The target is a bacterial nuclear transport factor 2 family protein.

Target sequence: MHKLYPLAIIALLSLVSTASAQSTADVAAIRQTALDYIEGWYEGNAERMERALHPELAKRIVRTNKDGVSQLGQMSAMSLVQGTRRGGGKNTLREQQQKDVTILDVYENAASVKIVAADWIDYLHMAKFNGRWVIINVLWELKPAR

Starting minibinder: MTKEDYLEEAEEYKRRFEARGRGPADALDFVMEMILYSAYKRGEITLEELIELIERSTKIIYS

Predicted complex (target, then binder):
Amino acid sequence: MHKLYPLAIIALLSLVSTASAQSTADVAAIRQTALDYIEGWYEGNAERMERALHPELAKRIVRTNKDGVSQLGQMSAMSLVQGTRRGGGKNTLREQQQKDVTILDVYENAASVKIVAADWIDYLHMAKFNGRWVIINVLWELKPAR
Amino acid sequence: MTKEDYLEEAEEYKRRFEARGRGPADALDFVMEMILYSAYKRGEITLEELIELIERSTKIIYS
């Protein structure tokens, strides 16, 4: 005699539904912050950039100098906002303004996001700070010279 | 890094940005923020050296 297994896994579907609703809200907010950052840059919109960032943001790049030695560059939130206001991102032609956002992982109050821009890759750490998702760290790298 | 080393970096990033079809403003923004201001904040160059290197790097990049 073969046993018939019950196929009703209603409790599992309920858990998936609840997690999906919470994840969707966080994903939307995280994506909006990432867009405020990269679109704010391209638009020269300092107010969009500023609201995407924690004031104590650290943005860092490691480059190799001519002697093969690693060098750390860093930029503050204030410097990034001012560079945006100066219109640094507006030098990129609109048809070249790549802004591909990929959310890599979301926990309760922390997230990791990748942005592919026209000339660089950004790896972002975001946190929920006073109910808003803001960027607290950026590690970035220039794309290769052609 | 000597002053000459920083000027060689300005030449290199001019070439890198040009190779990607970017203009001198993009190269200068990178050199100023990620190289020169960063070095100054770390205490690796003085304010007087920063001012000189900004001027000379700008001339290189816009040449």

All structures and binding changes here are computed predictions, and none has been checked by measurement.

## Round 1: D26A

D26A ranks about level with the start, which remains the working design. Binder D26, on helix 2, hydrogen bonds to target N91, while alanine only grazes it. That bond appears dispensable, perhaps because water can satisfy the same polar groups.

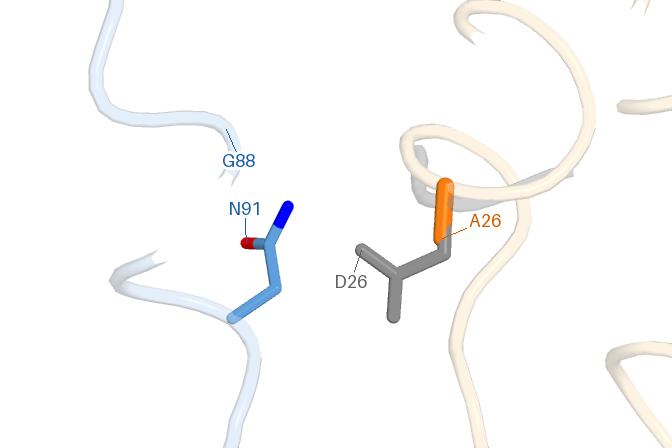
D26A beside target G88 and N91, with the old side chain gray, the new one orange and target residues blue. Here and below, any dashes link polar atoms that lie close in one sampled model; the text counts only contacts that most of the models share.

## Round 2: F17L

F17L scores far below the working design and is dropped. Binder F17, on helix 1, only brushes target L142, yet the leucine variant cannot be placed reliably on the target. So light a contact doesn't explain the loss; the ring may help support the binder's own fold.

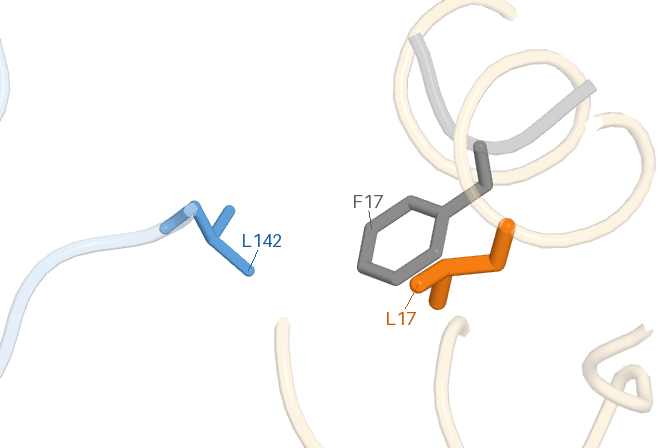
F17L next to target L142.

## Round 3: R20W + D26S

With R20W + D26S, computed binding goes down sharply, and neither swap is kept. Binder R20, on helix 1, forms a salt bridge with target D119 and hydrogen bonds to the target backbone at A118 and P144. Tryptophan has neither arginine's charge nor its array of donors, and the variant has no dependable pose. Since D26 proved replaceable in round 1, R20W is the likelier cause, though it isn't tested alone.

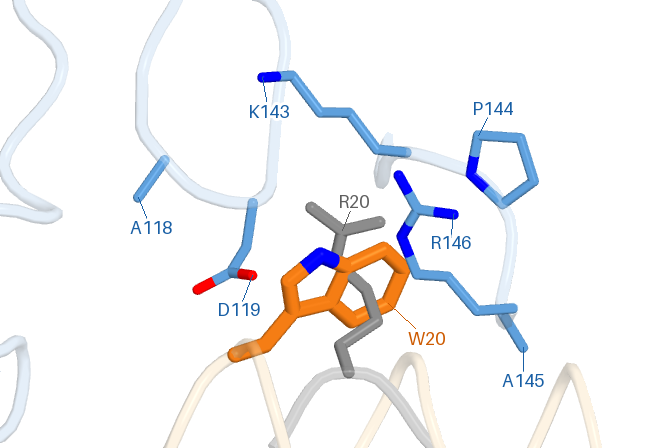
R20W laid onto the earlier pose, near target A118, D119 and K143 to R146.

## Round 4: D29Q + E33S

The calculation strongly disfavors D29Q + E33S, so the working design stands. Both helix 2 acids form salt bridges with target R86, and binder E33 also rests against target M75. With both neutralized, no convincing complex emerges. Target R86 may need at least one acidic partner, but the two swaps can't be separated here.

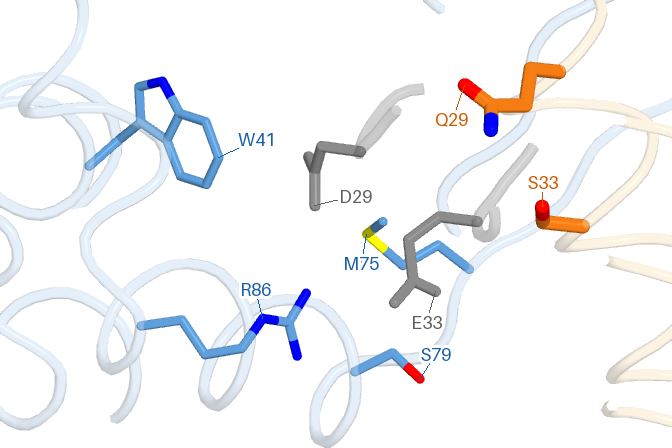
D29Q + E33S laid onto the earlier pose, with target W41, M75, S79 and R86.

## Round 5: M34W

M34W outperforms the start in silico and becomes the working design. The helix 2 methionine lies against target I61, Q74, M75 and W140. Tryptophan keeps those contacts and extends to target K59, R60 and G73, suggesting that its broad, flat ring covers these strands better than a thin, flexible chain. The bridge from binder D29 to target R86 disappears along the way, so it seems to be optional.

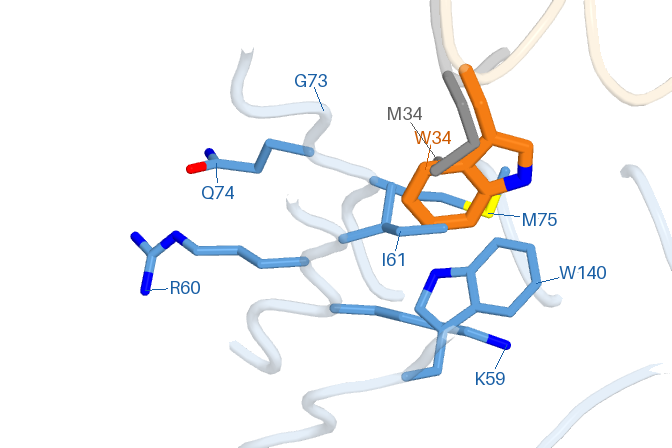
M34W among target K59 to I61, G73 to M75 and W140.

## Round 6: F30H

F30H ranks much worse than the working design and is discarded. Binder F30, a helical turn from W34, nestles against target I61, R63, W140 and L142. Histidine holds on to only W140 and L142. A smaller, more polar ring is probably a poor match for this largely greasy patch, where its nitrogens would be costly to bury.

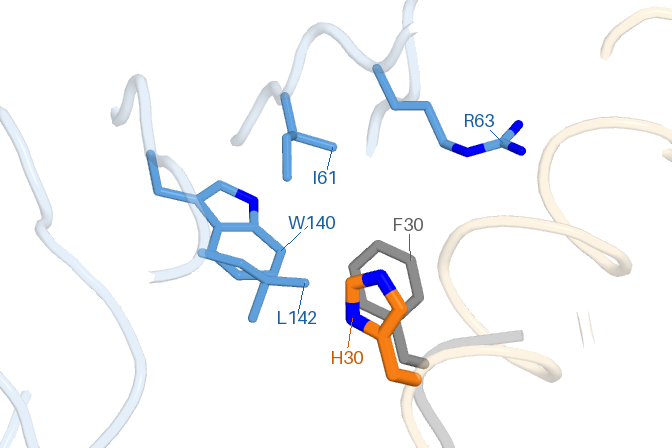
F30H with target I61, R63, W140 and L142.

## Round 7: Y13F + S38K

Y13F + S38K underperforms badly in silico and is left behind. Binder Y13, on helix 1, leans on target L142, while S38, on helix 2, skims target L72, G73 and Q74. The variant's placement is too uncertain to read new contacts. A long, charged lysine may not fit so near the strand, or the tyrosine hydroxyl may matter.

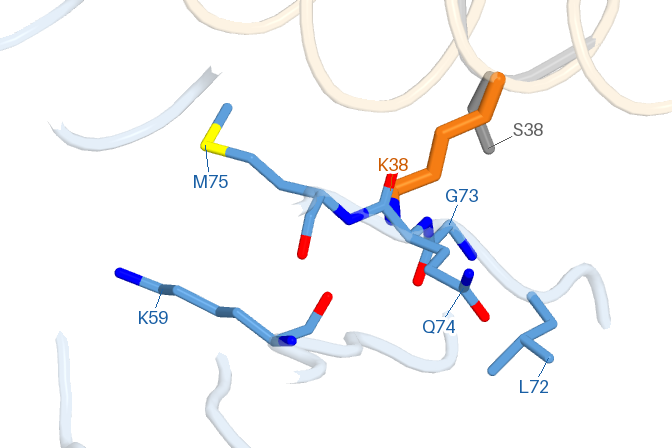
S38K laid onto the earlier pose, beside target K59 and L72 to M75.

## Round 8: A19S + K59E

Computed binding goes up with A19S + K59E, and both swaps join the working design. Binder A19, on helix 1, hardly reaches target A145 and R146, whereas serine's hydroxyl allows a hydrogen bond to the R146 backbone. Binder R20 also settles against target R146.

Binder position 59, on helix 3, has no lasting target contact as either lysine or glutamate. Its charge reversal could still suit a site rich in lysine and arginine, so either swap may contribute.

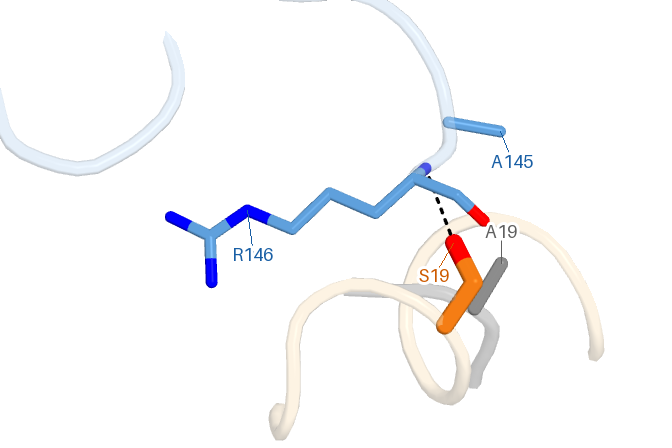
A19S next to target A145 and R146.

## Round 9: R22S + R42K

R22S + R42K scores below the working design and isn't adopted. Binder R22, in the loop after helix 1, bridges to target D119 and hydrogen bonds to target Q96; serine manages only a hydrogen bond to D119. On helix 2, lysine preserves R42's bond to the target L72 backbone but loses contact with target Q71. The missing salt bridge is a plausible cause, although both positions give something up.

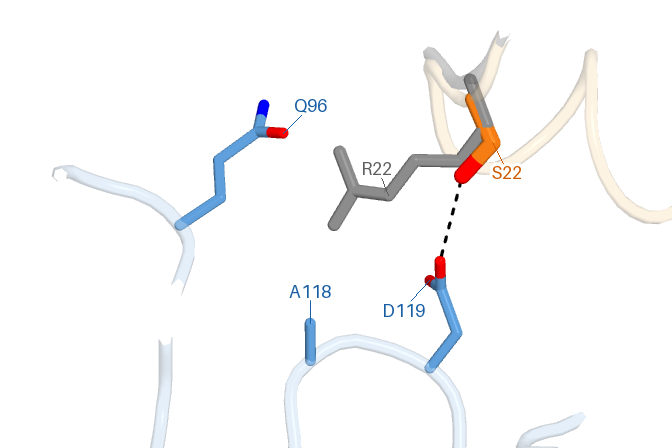
R22S with target Q96, A118 and D119.

## Round 10: F17A + F30Y

F17A + F30Y is heavily disfavored by the calculation, and both phenylalanines stay. In the working design each touches target L142, and binder F30 also meets target I61, R63 and W140. The variant yields no trustworthy pose. Alanine removes a ring that leucine already failed to replace, while tyrosine brings a hydroxyl to a mostly nonpolar patch; either could be responsible.

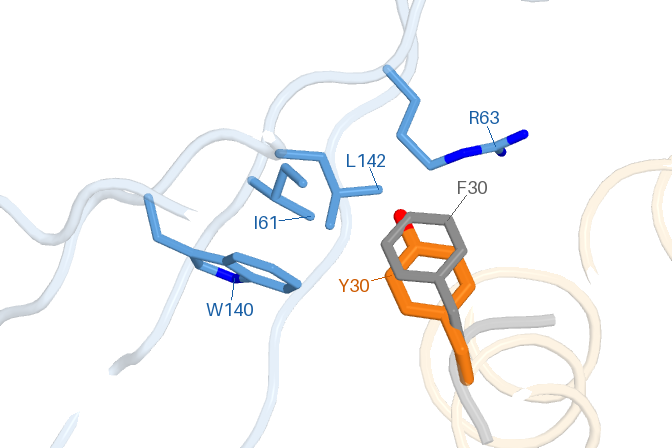
F30Y among target I61, R63, W140 and L142.

## Round 11: S19R + R20Q

S19R + R20Q ranks far worse and is set aside. Binder S19 bonds to the target R146 backbone and binder R20 pairs with target D119, but the variant's contacts can't be assigned with confidence. Glutamine cannot form a salt bridge, and an arginine one position earlier points in a different direction around the helix, so it probably can't stand in.

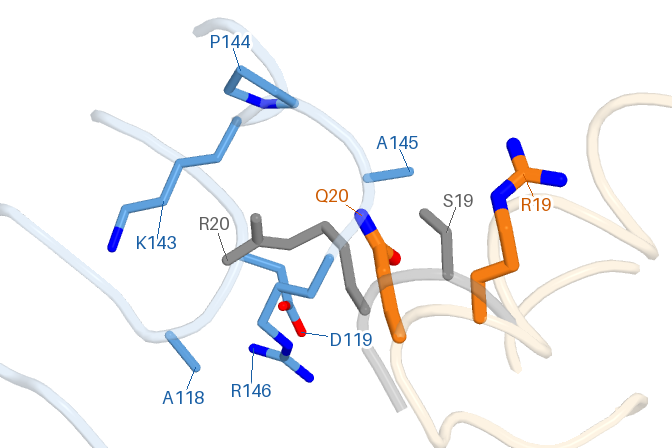
S19R + R20Q near target A118, D119 and K143 to R146.

## Round 12: M1V + D5P

M1V + D5P underperforms the working design in silico and is not carried forward. Binder M1, at the N terminus, touches target N65, and D5, on helix 1, touches target K66. Neither replacement keeps a steady contact, and binder E9 loses its hold on K66 too. Proline lacks a backbone NH and may disturb the start of the helix, though the shorter valine could share the blame.

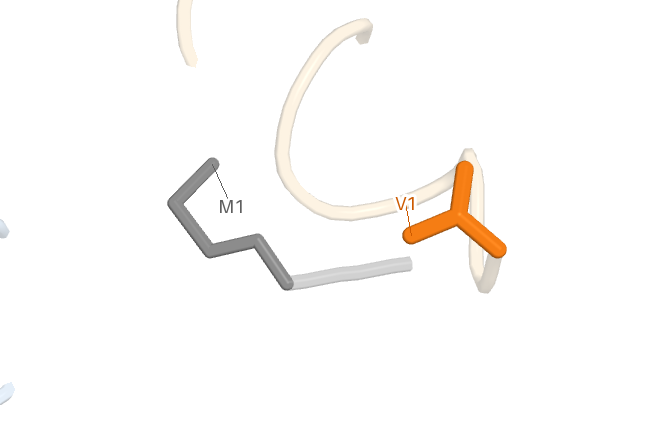
M1V with the old binder laid onto the new pose and no target residue near enough to draw.

## Round 13: W34N

W34N sends computed binding down, so tryptophan stays. The ring spans target K59, I61, G73, Q74, M75 and W140, while asparagine reaches only I61. Target R86 also trades its salt bridge from binder E33 to D29. Together with round 5, this suggests that position 34 rewards a large nonpolar surface.

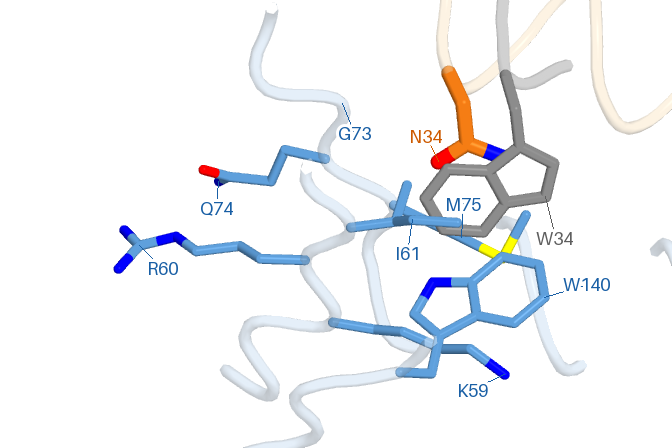
W34N against target K59 to I61, G73 to M75 and W140.

## Round 14: M1E + R22F

M1E + R22F scores far below the working design, which carries on unchanged. Binder M1 contacts target N65, and binder R22 engages target D119 and Q96; no reliable arrangement is found for their replacements. Phenylalanine offers bulk without charge or side-chain hydrogen bonding, which likely suits that polar site poorly. The share due to M1E is unknown.

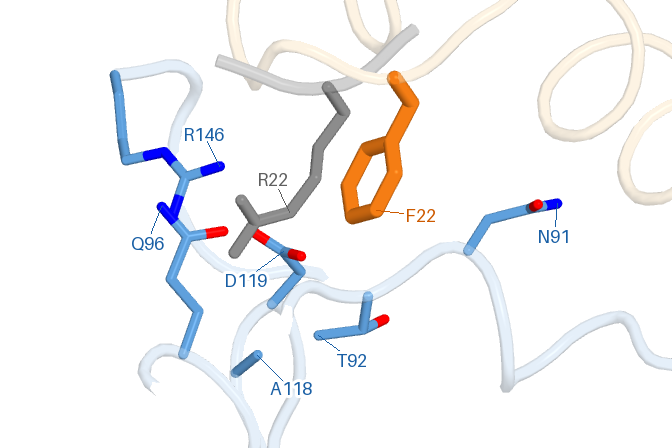
R22F near target N91, T92, Q96 and D119.

## Round 15: R22G

R22G alone ranks much worse and is dropped. Glycine removes the side chain that reaches target D119 and Q96, and the binder no longer has a well-defined position on the target. This isolates position 22 as important, probably through those polar contacts, although extra loop flexibility may add to the cost.

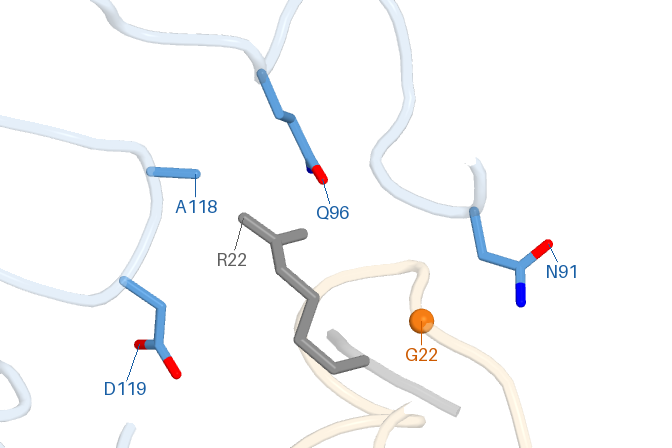
R22G with target N91, Q96, A118 and D119.

## Round 16: R20E

Computed binding falls steeply with R20E, so arginine is retained. The salt bridge to target D119 and the bonds to the target A118 and P144 backbone vanish, leaving glutamate against D119, acid beside acid. Nearby target K143 and R146 might make a negative charge look attractive here, but the direct partners seem to count for more than the positive surroundings.

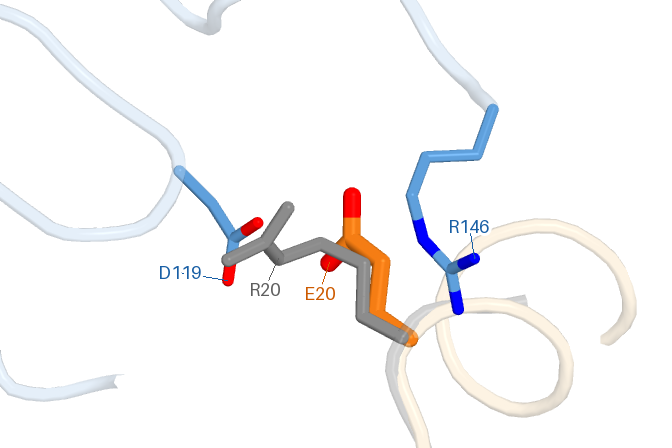
R20E beside target D119 and R146, with the old binder laid onto the new pose.

## Round 17: G23P + R42Q

The calculation favors G23P + R42Q, and the pair enters the working design. Binder G23, in the loop, has no stable target contact, whereas proline rests on target N91 and may stiffen the loop carrying R22. Glutamine at binder position 42 keeps the bond to the target L72 backbone, showing that it needs no charge in the model. It gives up target Q71, which binder M1 now touches, while binder E9 and Y13 gain packing against target R63. Neither swap can be credited alone.

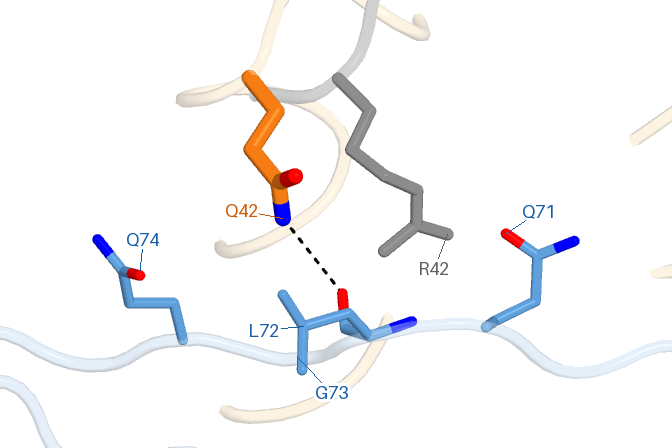
R42Q alongside target Q71 to Q74.

## Round 18: R22I + E44Q

R22I + E44Q underperforms by a wide margin in silico and is not kept. In the working design, binder R22 hydrogen bonds to target T92, Q96 and the N91 backbone, besides bridging to D119. Isoleucine merely lies against D119. Binder loop position 44 only grazes target Q71 before and after, so the lost arginine network is the more likely explanation.

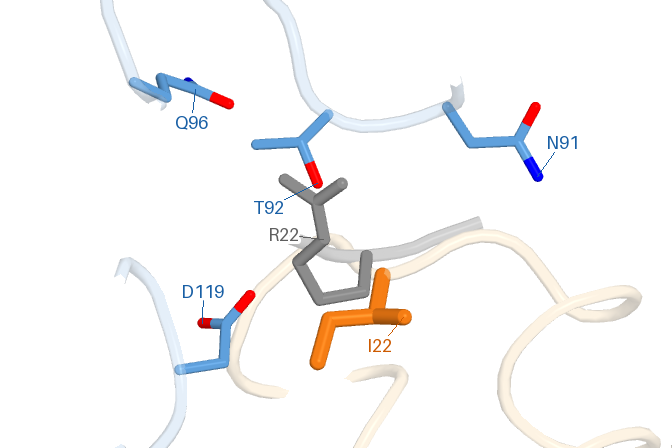
R22I with target N91, T92, Q96 and D119.

## What the target wants

The best design is the one from round 17, carrying A19S + G23P + M34W + R42Q + K59E. It ranks far better than the start, and its interface is predicted with confidence.

Final sequence: MTKEDYLEEAEEYKRRFESRGRPPADALDFVMEWILYSAYKQGEITLEELIELIERSTEIIYS

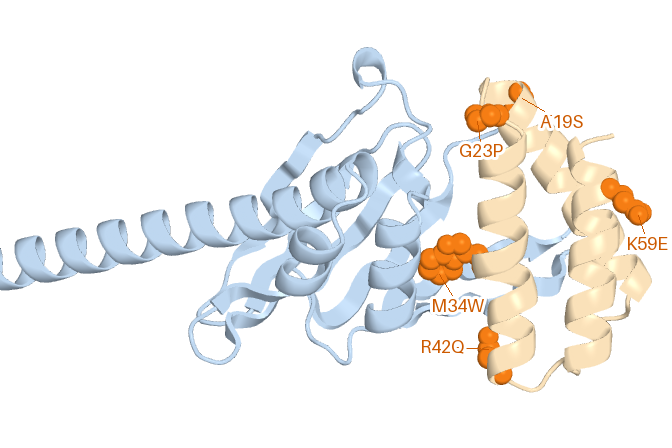
The final complex, with the target pale blue, the binder pale orange and side chains that differ from the start as orange spheres.

The predictions favor aromatic side chains on binder helix 2 to cover the target's strands: phenylalanine at 30 against I61, W140 and L142, and tryptophan at 34 across the surface around I61 and M75. They also favor arginines at binder positions 20 and 22, both pairing with target D119 and donating hydrogen bonds to the groups around it. Binder F17 is worth keeping despite its modest contact, as is an acid facing target R86, supplied here by binder E33.

Support is less direct for binder S19, P23, Q42 and E59, because they arrive in pairs. They suggest a small hydrogen bonding side chain at 19, a rigid residue at 23, a neutral donor at 42 and perhaps less positive charge overall. Position 26 tolerates alanine.

For predicted binding, avoid smaller or more polar residues at binder positions 30 and 34, loss of the ring at 17, and replacement of either arginine at 20 or 22, including any swap that puts an acid beside target D119. Lysine at 38 and proline at 5 also deserve caution, though each is disfavored only as part of a pair.